# Mutations in a nanobody directed at an Actinoalloteichus MarR family regulator

Target, a MarR family winged helix-turn-helix transcriptional regulator: MPLDVAVGARAVSAEPWVMWETLIAAVQRWTVQPADALRNCHGISVYDYRLLRLLARAPQPMRKAIANTALDLPPRSLDHSVVRLADRGYLTVTGRGSGKRLALTDLGIEFLEAVVETLRSATADSLAGTSLAPGDRAVLISLLNRLRR

Starting nanobody (VHH): DVQLVESGGGLVNPGGSLRLSCAASGRTLSLLIRGWFRQAPGKEREFVVAITKRGRTFDAVSLEGRFTISRDNAKNTVYLQINSLRPEDTAVYYCASAYNIDVRSYLSPSQYAYWGQGTLVTVSS

Backbone model:
Amino acid sequence: MPLDVAVGARAVSAEPWVMWETLIAAVQRWTVQPADALRNCHGISVYDYRLLRLLARAPQPMRKAIANTALDLPPRSLDHSVVRLADRGYLTVTGRGSGKRLALTDLGIEFLEAVVETLRSATADSLAGTSLAPGDRAVLISLLNRLRR
Amino acid sequence: DVQLVESGGGLVNPGGSLRLSCAASGRTLSLLIRGWFRQAPGKEREFVVAITKRGRTFDAVSLEGRFTISRDNAKNTVYLQINSLRPEDTAVYYCASAYNIDVRSYLSPSQYAYWGQGTLVTVSS
């Protein structure tokens, strides 16, 4: 049985590919509700949210190249988010070409605060049907941060 | 969901003042903006003024500052102070709110997801 794939009880064998497969399934299950809430309530994508969140946590203005690297978004997704959020008045763009810099406006900060309240509700609702206790969440967060390095 | 209830409308003399209230209930923490529109007889709904949770305001240029918006976050209530009332201010005043806004089109009623039923202001001559 040395090459046996984890089936049933052996799913907890700590094999790297079993851990990866379990994480993918969990993420797919829990991603839908928060993403829908962002779209339906606030008219934004998860990528838009990630950009707003990144800018809020770092000294501003931020070079667009740094934001692109930190977010590791699909091609041209950062450009689309920047245009969309700037047009709505949530961020500003200064400079040209490779010197472009991004900053949240005061309205953008208020918008992100409203978005976070929506996400607090959506994620709490998503977890209400699971067997995770608050202590389990803290352990999981710690392990995921170690995985991210 | 959000529910909005306006109050404070009534009959007032030209040159007088009036304060309207808009109380909000429901999922209000996710709201970005709350504001006032008005609709005079035979006219389309017109933007008056709006305010964000932190007090940033958006004014209609055509109303030249006679309309002042304020908020009381503890009561989840927004106020519209109308000064130097004129007969042309006669309208139904509607409270409106939204989770997001586009600063290029905040004057449009289509930007606002929730509406009250309105309160009538009549300025007599």

The site comprised the target's helical residues Cys41, His42, Asp87, Arg88 and much of the stretch from Asp106 to Thr118, together with loop residues Gly43, Gly89 and Tyr90. The nanobody's CDR1 and CDR2 lay mainly along the Asp106 to Thr118 stretch, while CDR3 reached from His42 to the Asp87 to Tyr90 segment. Numbering is sequential along each chain and follows no antibody scheme.

All structures and binding outcomes described here were computed, and none was measured in an experiment. Each mutant was made from and compared with the current lead, initially the starting nanobody.

## 1. p.Tyr99Trp

The p.Tyr99Trp mutant was expected to be a weaker binder than the current lead. Like tyrosine, tryptophan at this CDR3 position packed against target Cys41 and His42 and made a backbone hydrogen bond to His42. The unchanged contacts did not explain the decline, though the larger ring may have fitted less comfortably.

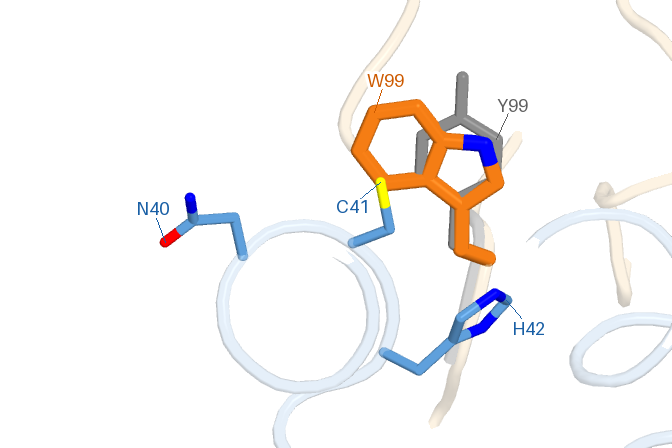
Close-up of p.Tyr99Trp with target Asn40, Cys41 and His42, showing the old side chain in gray, the new one in orange and target residues in blue. Only one of the repeated predictions is pictured each time, with dashes for its possible hydrogen bonds; some don't hold up in repeat predictions, and the text doesn't count them.

## 2. p.Arg27Leu

With p.Arg27Leu in CDR1, predicted binding was essentially unchanged, and the mutation was not kept. Both residues only grazed target Thr118. Elsewhere, binder Lys53 gained packing against target Glu113 and Ala114, while binder Arg104 lost its salt bridge to target Asp87, among other shifts that had no apparent net effect.

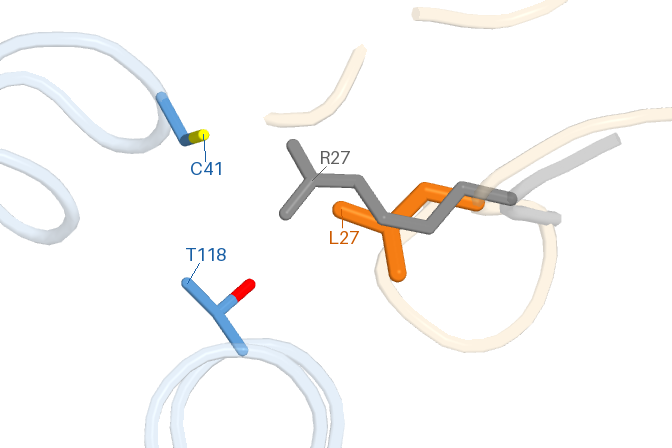
Close-up of p.Arg27Leu with target Cys41 and Thr118.

## 3. p.Leu29Tyr

Introducing p.Leu29Tyr gave what was expected to be a weaker binder. Leucine and tyrosine at this CDR1 position both rested against target Glu117. The aromatic ring found no new partner, and the contacts offered no clear reason for the loss.

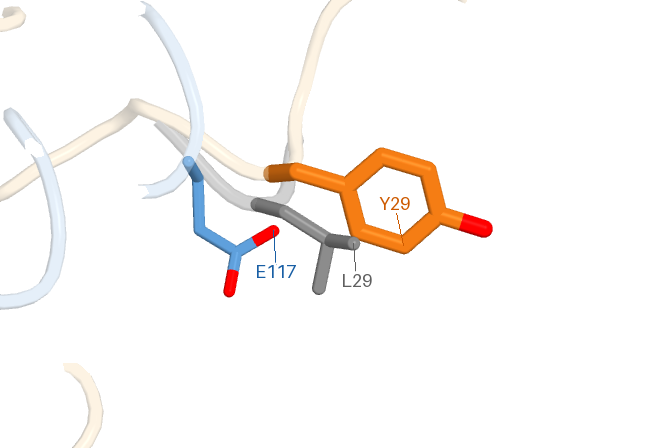
Close-up of p.Leu29Tyr with target Glu117.

## 4. p.Leu31Tyr

The p.Leu31Tyr mutant was expected to be a much weaker binder. Binder Leu31 had only brushed target Ala114, yet with tyrosine the complex could not be modelled reliably. Given so little direct contact, the leucine may have mattered more for the shape of CDR1.

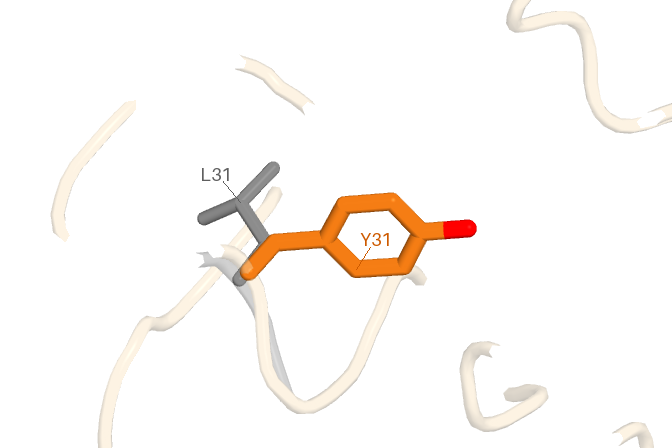
Close-up of p.Leu31Tyr, with no target residue near enough to be drawn.

## 5. p.Leu32Phe

For p.Leu32Phe, the expectation was a far weaker binder. Leu32 of CDR1 had nestled among target Tyr90, Leu107, Glu110 and Phe111, and the mutant had no dependable binding pose. Phenylalanine is also hydrophobic, so its larger, flatter shape was the likely problem in this largely nonpolar patch.

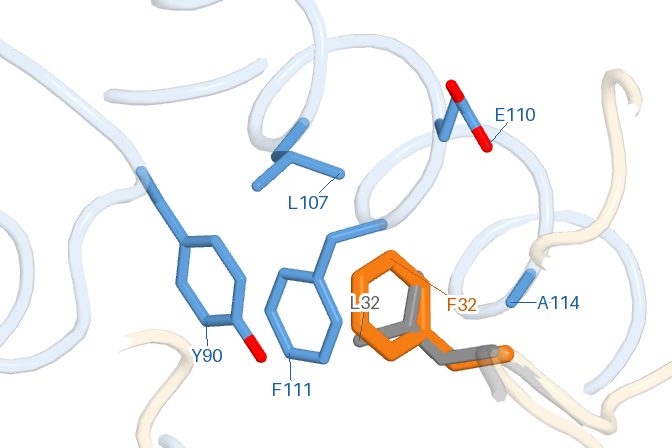
Close-up of p.Leu32Phe with target Tyr90, Leu107, Glu110, Phe111 and Ala114.

## 6. p.Ser30Gln

The mutation p.Ser30Gln was expected to make a much weaker binder. Ser30 of CDR1 had hydrogen-bonded to both the backbone and the side chain of target Thr118, whereas the mutant could not be placed with confidence. Glutamine can form hydrogen bonds too, but was probably too long for this close approach.

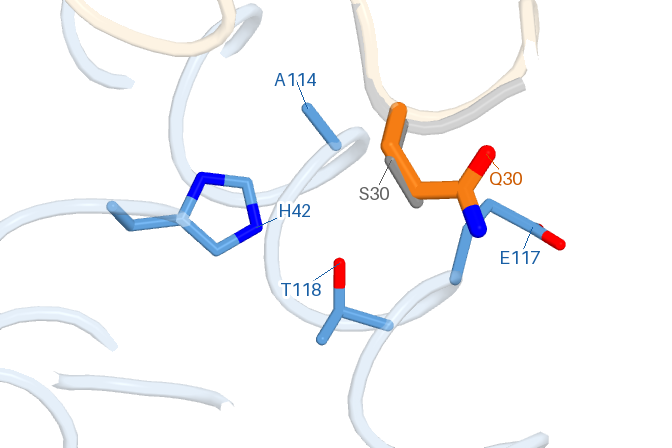
Close-up of p.Ser30Gln with target His42, Ala114, Glu117 and Thr118.

## 7. p.Ile101Pro

A nanobody carrying p.Ile101Pro was expected to be a far weaker binder. The backbone of Ile101 in CDR3 had formed a hydrogen bond with target Tyr90, and no reliable complex emerged for the mutant. Proline lacks an amide hydrogen and restricts the backbone, either of which could have disrupted this arrangement.

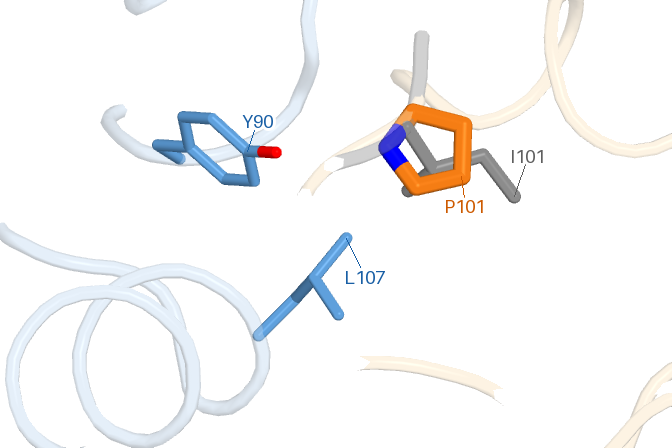
Close-up of p.Ile101Pro, overlaid on the earlier design's pose, with target Tyr90 and Leu107.

## 8. p.Tyr99Phe

The p.Tyr99Phe mutant was expected to be a stronger binder and became the current lead. Phenylalanine preserved the packing against target Cys41 and His42 and the backbone hydrogen bond to His42, suggesting that the tyrosine hydroxyl was unnecessary. Binder Asn100 gained a hydrogen bond to target Arg88. Binder Lys53 also picked up target Glu113 and Ala114, although it had done so in mutant 2 without overall benefit.

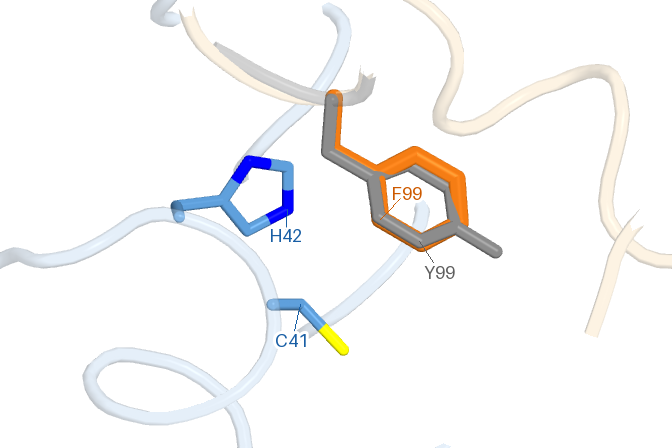
Close-up of p.Tyr99Phe with target Cys41 and His42.

## 9. p.Thr52Lys/p.Asp102Gln

Together, p.Thr52Lys/p.Asp102Gln were expected to yield a much weaker binder. Thr52 of CDR2 had hydrogen-bonded to target Glu110, while Asp102 of CDR3 lightly touched target Asp87 and Arg88. The mutant's pose was too uncertain to interpret. Lysine may have been too long to replace threonine despite its complementary charge, but the effects of the two mutations could not be separated.

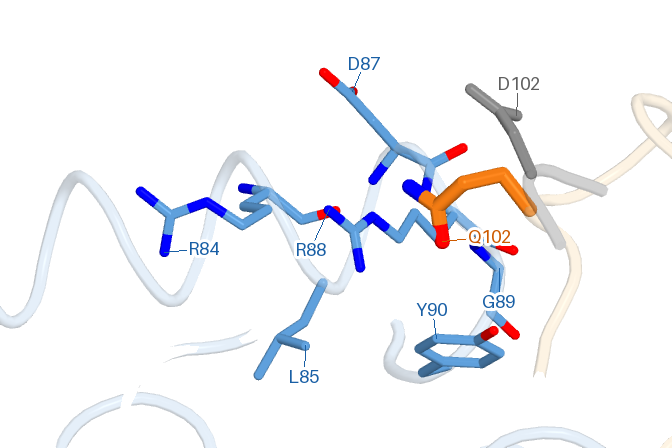
Close-up of p.Asp102Gln, overlaid on the earlier design's pose, with target residues including Asp87, Arg88, Gly89 and Tyr90.

## 10. p.Asn100Phe

With p.Asn100Phe, the nanobody was expected to be a stronger binder, and this mutant became the current lead. Asn100 of CDR3 had packed against target His42 and Phe111 and hydrogen-bonded to Arg88, Tyr90 and the His42 backbone. Phenylalanine gave up those bonds but packed more broadly, against Cys41, His42, Gly43, Arg88 and Phe111. Covering this surface with a ring was apparently worth more than the polar interactions.

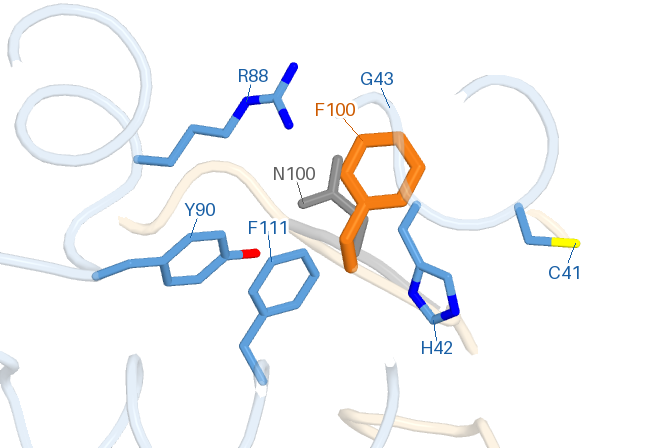
Close-up of p.Asn100Phe with target Cys41, His42, Gly43, Arg88, Tyr90 and Phe111.

## 11. p.Leu32Phe

Tested on the current lead, p.Leu32Phe was again expected to give a far weaker binder. Leucine had still packed against target Tyr90, Leu107, Glu110 and Phe111, and phenylalanine again left no trustworthy pose. The changes in CDR3 had evidently not made the ring any easier to accommodate.

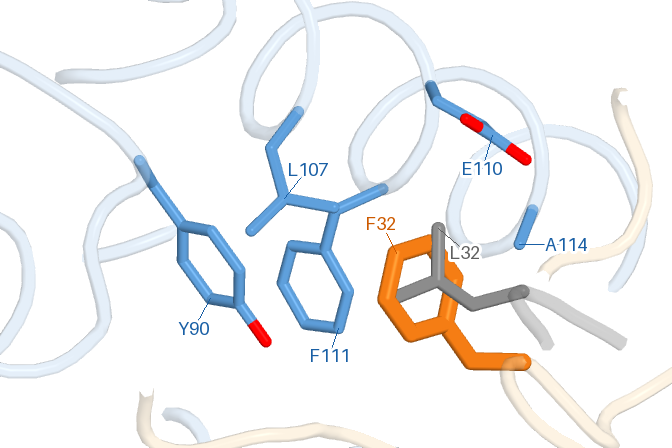
Close-up of p.Leu32Phe with target Tyr90, Leu107, Glu110, Phe111 and Ala114.

## 12. p.Val103Pro

The p.Val103Pro mutant was expected to be a much weaker binder. Val103 of CDR3 had made a backbone-to-backbone hydrogen bond with target Arg88 and packed against Arg88, Gly89 and Leu107. Proline, whose backbone cannot donate a hydrogen bond, retained only the packing against Arg88. Binder Leu32 also lost target Tyr90, and binder Arg56 lost target Asp106, suggesting a disturbance beyond CDR3.

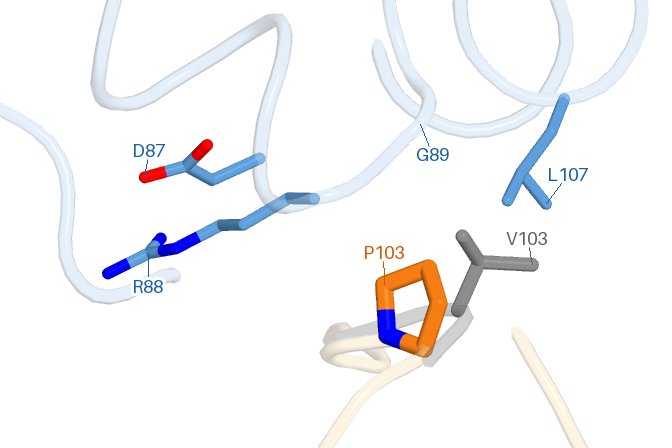
Close-up of p.Val103Pro with target Asp87, Arg88, Gly89 and Leu107.

## 13. p.Ser30Gly

For p.Ser30Gly, a weaker binder was expected. The serine's hydrogen bonds to target Thr118 disappeared, and glycine only skimmed His42, Ala114, Glu117 and Thr118. Binder Leu29 lost target Glu117 and binder Leu32 lost target Tyr90 and Leu107, although CDR2 gained contact with Leu107. Taken with the glutamine result, this suggested that the position needed a side chain both short and polar.

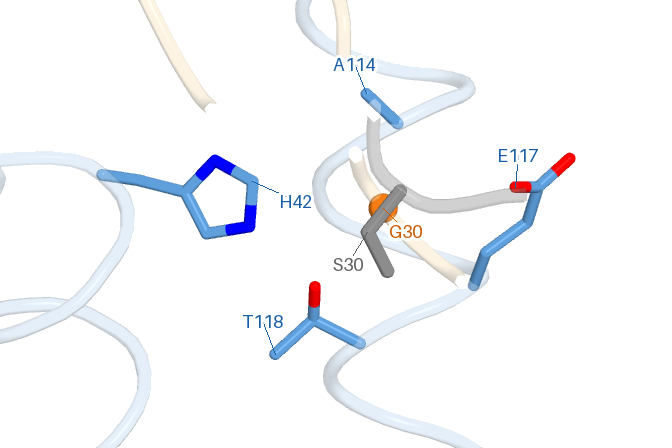
Close-up of p.Ser30Gly with target His42, Ala114, Glu117 and Thr118.

## 14. p.Leu29Ser/p.Ile33Leu

The double mutant p.Leu29Ser/p.Ile33Leu was expected to be a weaker binder. Serine at binder position 29 still touched target Glu117, and neither residue at position 33 made steady contact with the target. CDR2 contacts shifted, with gains at target Leu107 and Glu110 and losses at Asp106, Glu113 and Ala114. The decline could not be assigned to either mutation alone.

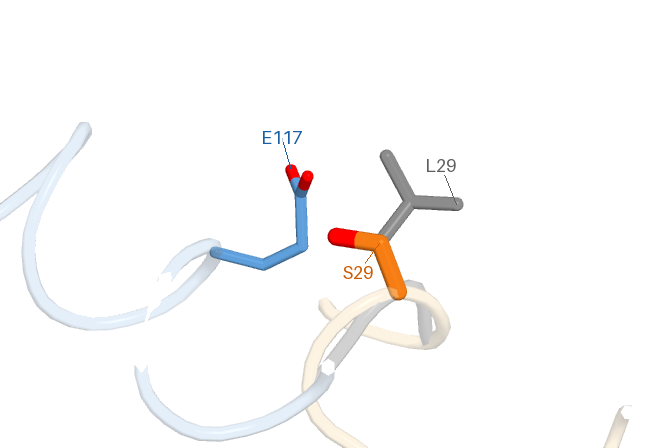
Close-up of p.Leu29Ser with target Glu117.

## 15. p.Phe100Trp/p.Asp102Ser

Combining p.Phe100Trp/p.Asp102Ser produced what was expected to be a stronger binder, which became the current lead. Tryptophan kept the packing against target His42, Arg88 and Phe111 but not Cys41 or Gly43, and serine lay against Arg88 as aspartate had. Binder Val103 lost its packing against target Arg88 and Leu107. These contacts did not account for the gain. A better fit of the larger ring or the removal of a negative charge near target Asp87 might have contributed, but neither mutation was tested alone.

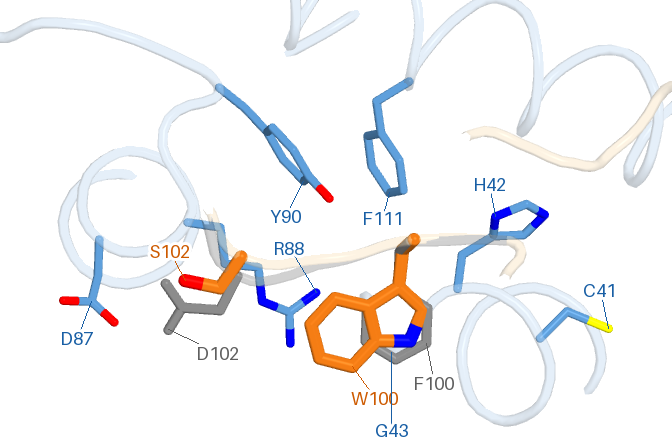
Close-up of p.Phe100Trp/p.Asp102Ser with target residues including His42, Asp87, Arg88 and Phe111.

## 16. p.Lys53Arg/p.Val103Thr

The p.Lys53Arg/p.Val103Thr mutant was expected to bind about as well as the current lead and was not carried forward. Arginine in CDR2 kept the lysine's contacts with target Glu110, Glu113 and Ala114, adding packing against Glu110 and a salt bridge to Glu113. Threonine in CDR3 preserved the backbone hydrogen bond to target Arg88 but lost the packing against Gly89. The two changes may have offset each other, or both may have been neutral.

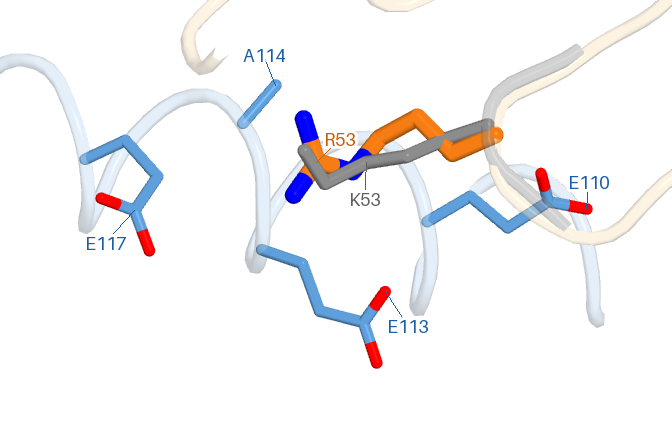
Close-up of p.Lys53Arg with target Glu110, Glu113, Ala114 and Glu117.

## 17. p.Trp100Arg

The p.Trp100Arg mutant was expected to be a far weaker binder. Arginine still packed against target His42 and Phe111 and reached Gly43, but lost contact with Arg88. Binder Leu32 also lost target Tyr90, and binder Lys53 lost target Glu113 and Ala114. A flexible, positive side chain probably suited this aromatic patch poorly and may have been repelled by target Arg88.

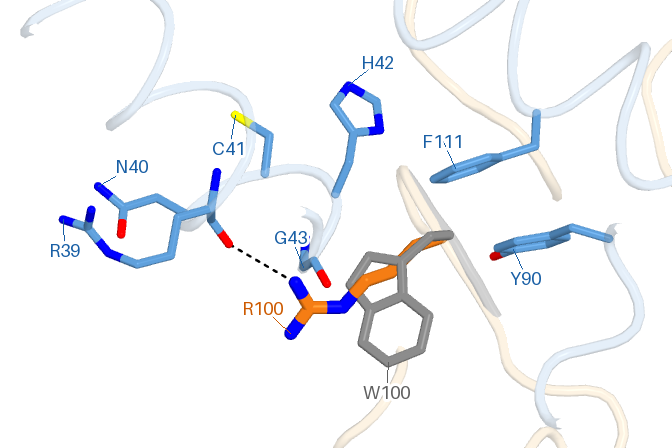
Close-up of p.Trp100Arg with target residues including His42, Gly43, Tyr90 and Phe111.

## Resulting design

The best design overall was mutant 15: DVQLVESGGGLVNPGGSLRLSCAASGRTLSLLIRGWFRQAPGKEREFVVAITKRGRTFDAVSLEGRFTISRDNAKNTVYLQINSLRPEDTAVYYCASAFWISVRSYLSPSQYAYWGQGTLVTVSS

It differed from the start by p.Tyr99Phe/p.Asn100Trp/p.Asp102Ser, all in CDR3. It was expected to be a much stronger binder than the starting nanobody, and its interface was modelled with confidence.

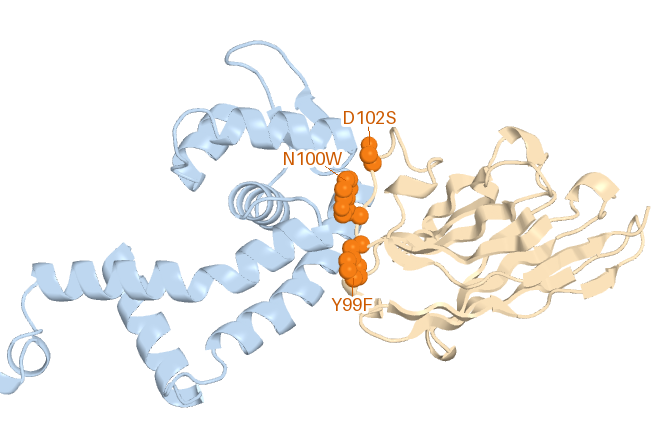
The whole final complex, with the target in pale blue, the binder in pale orange and the side chains that differ from the start as orange spheres.

## What the predictions favored

In CDR3, the predictions favored aromatic packing around target His42. Phenylalanine suited binder position 99 better than tyrosine or tryptophan. Position 100 favored an aromatic ring against target His42, Arg88 and Phe111, with tryptophan doing best when accompanied by Ser102. Binder positions 101 and 103 supplied backbone hydrogen bonds to target Tyr90 and Arg88, respectively, and binder Arg104 paired with target Asp87.

In CDR1, the predictions favored the original side chains: a short polar Ser30 against target Thr118, an aliphatic Leu32 among target Tyr90, Leu107, Glu110 and Phe111, and leucine at positions 29 and 31. In CDR2, Thr52 and the backbones of Lys53 and Arg54 hydrogen-bonded to target Glu110, and Arg54 formed a salt bridge with target Glu113. Another salt bridge there, tested only alongside a second mutation, brought no predicted gain.

On this evidence, the changes to avoid in the binder were aromatic rings at positions 29, 31 and 32, lengthening or removing the side chain at 30, proline at 101 or 103, arginine at 100, and the pairing of Lys52 with Gln102.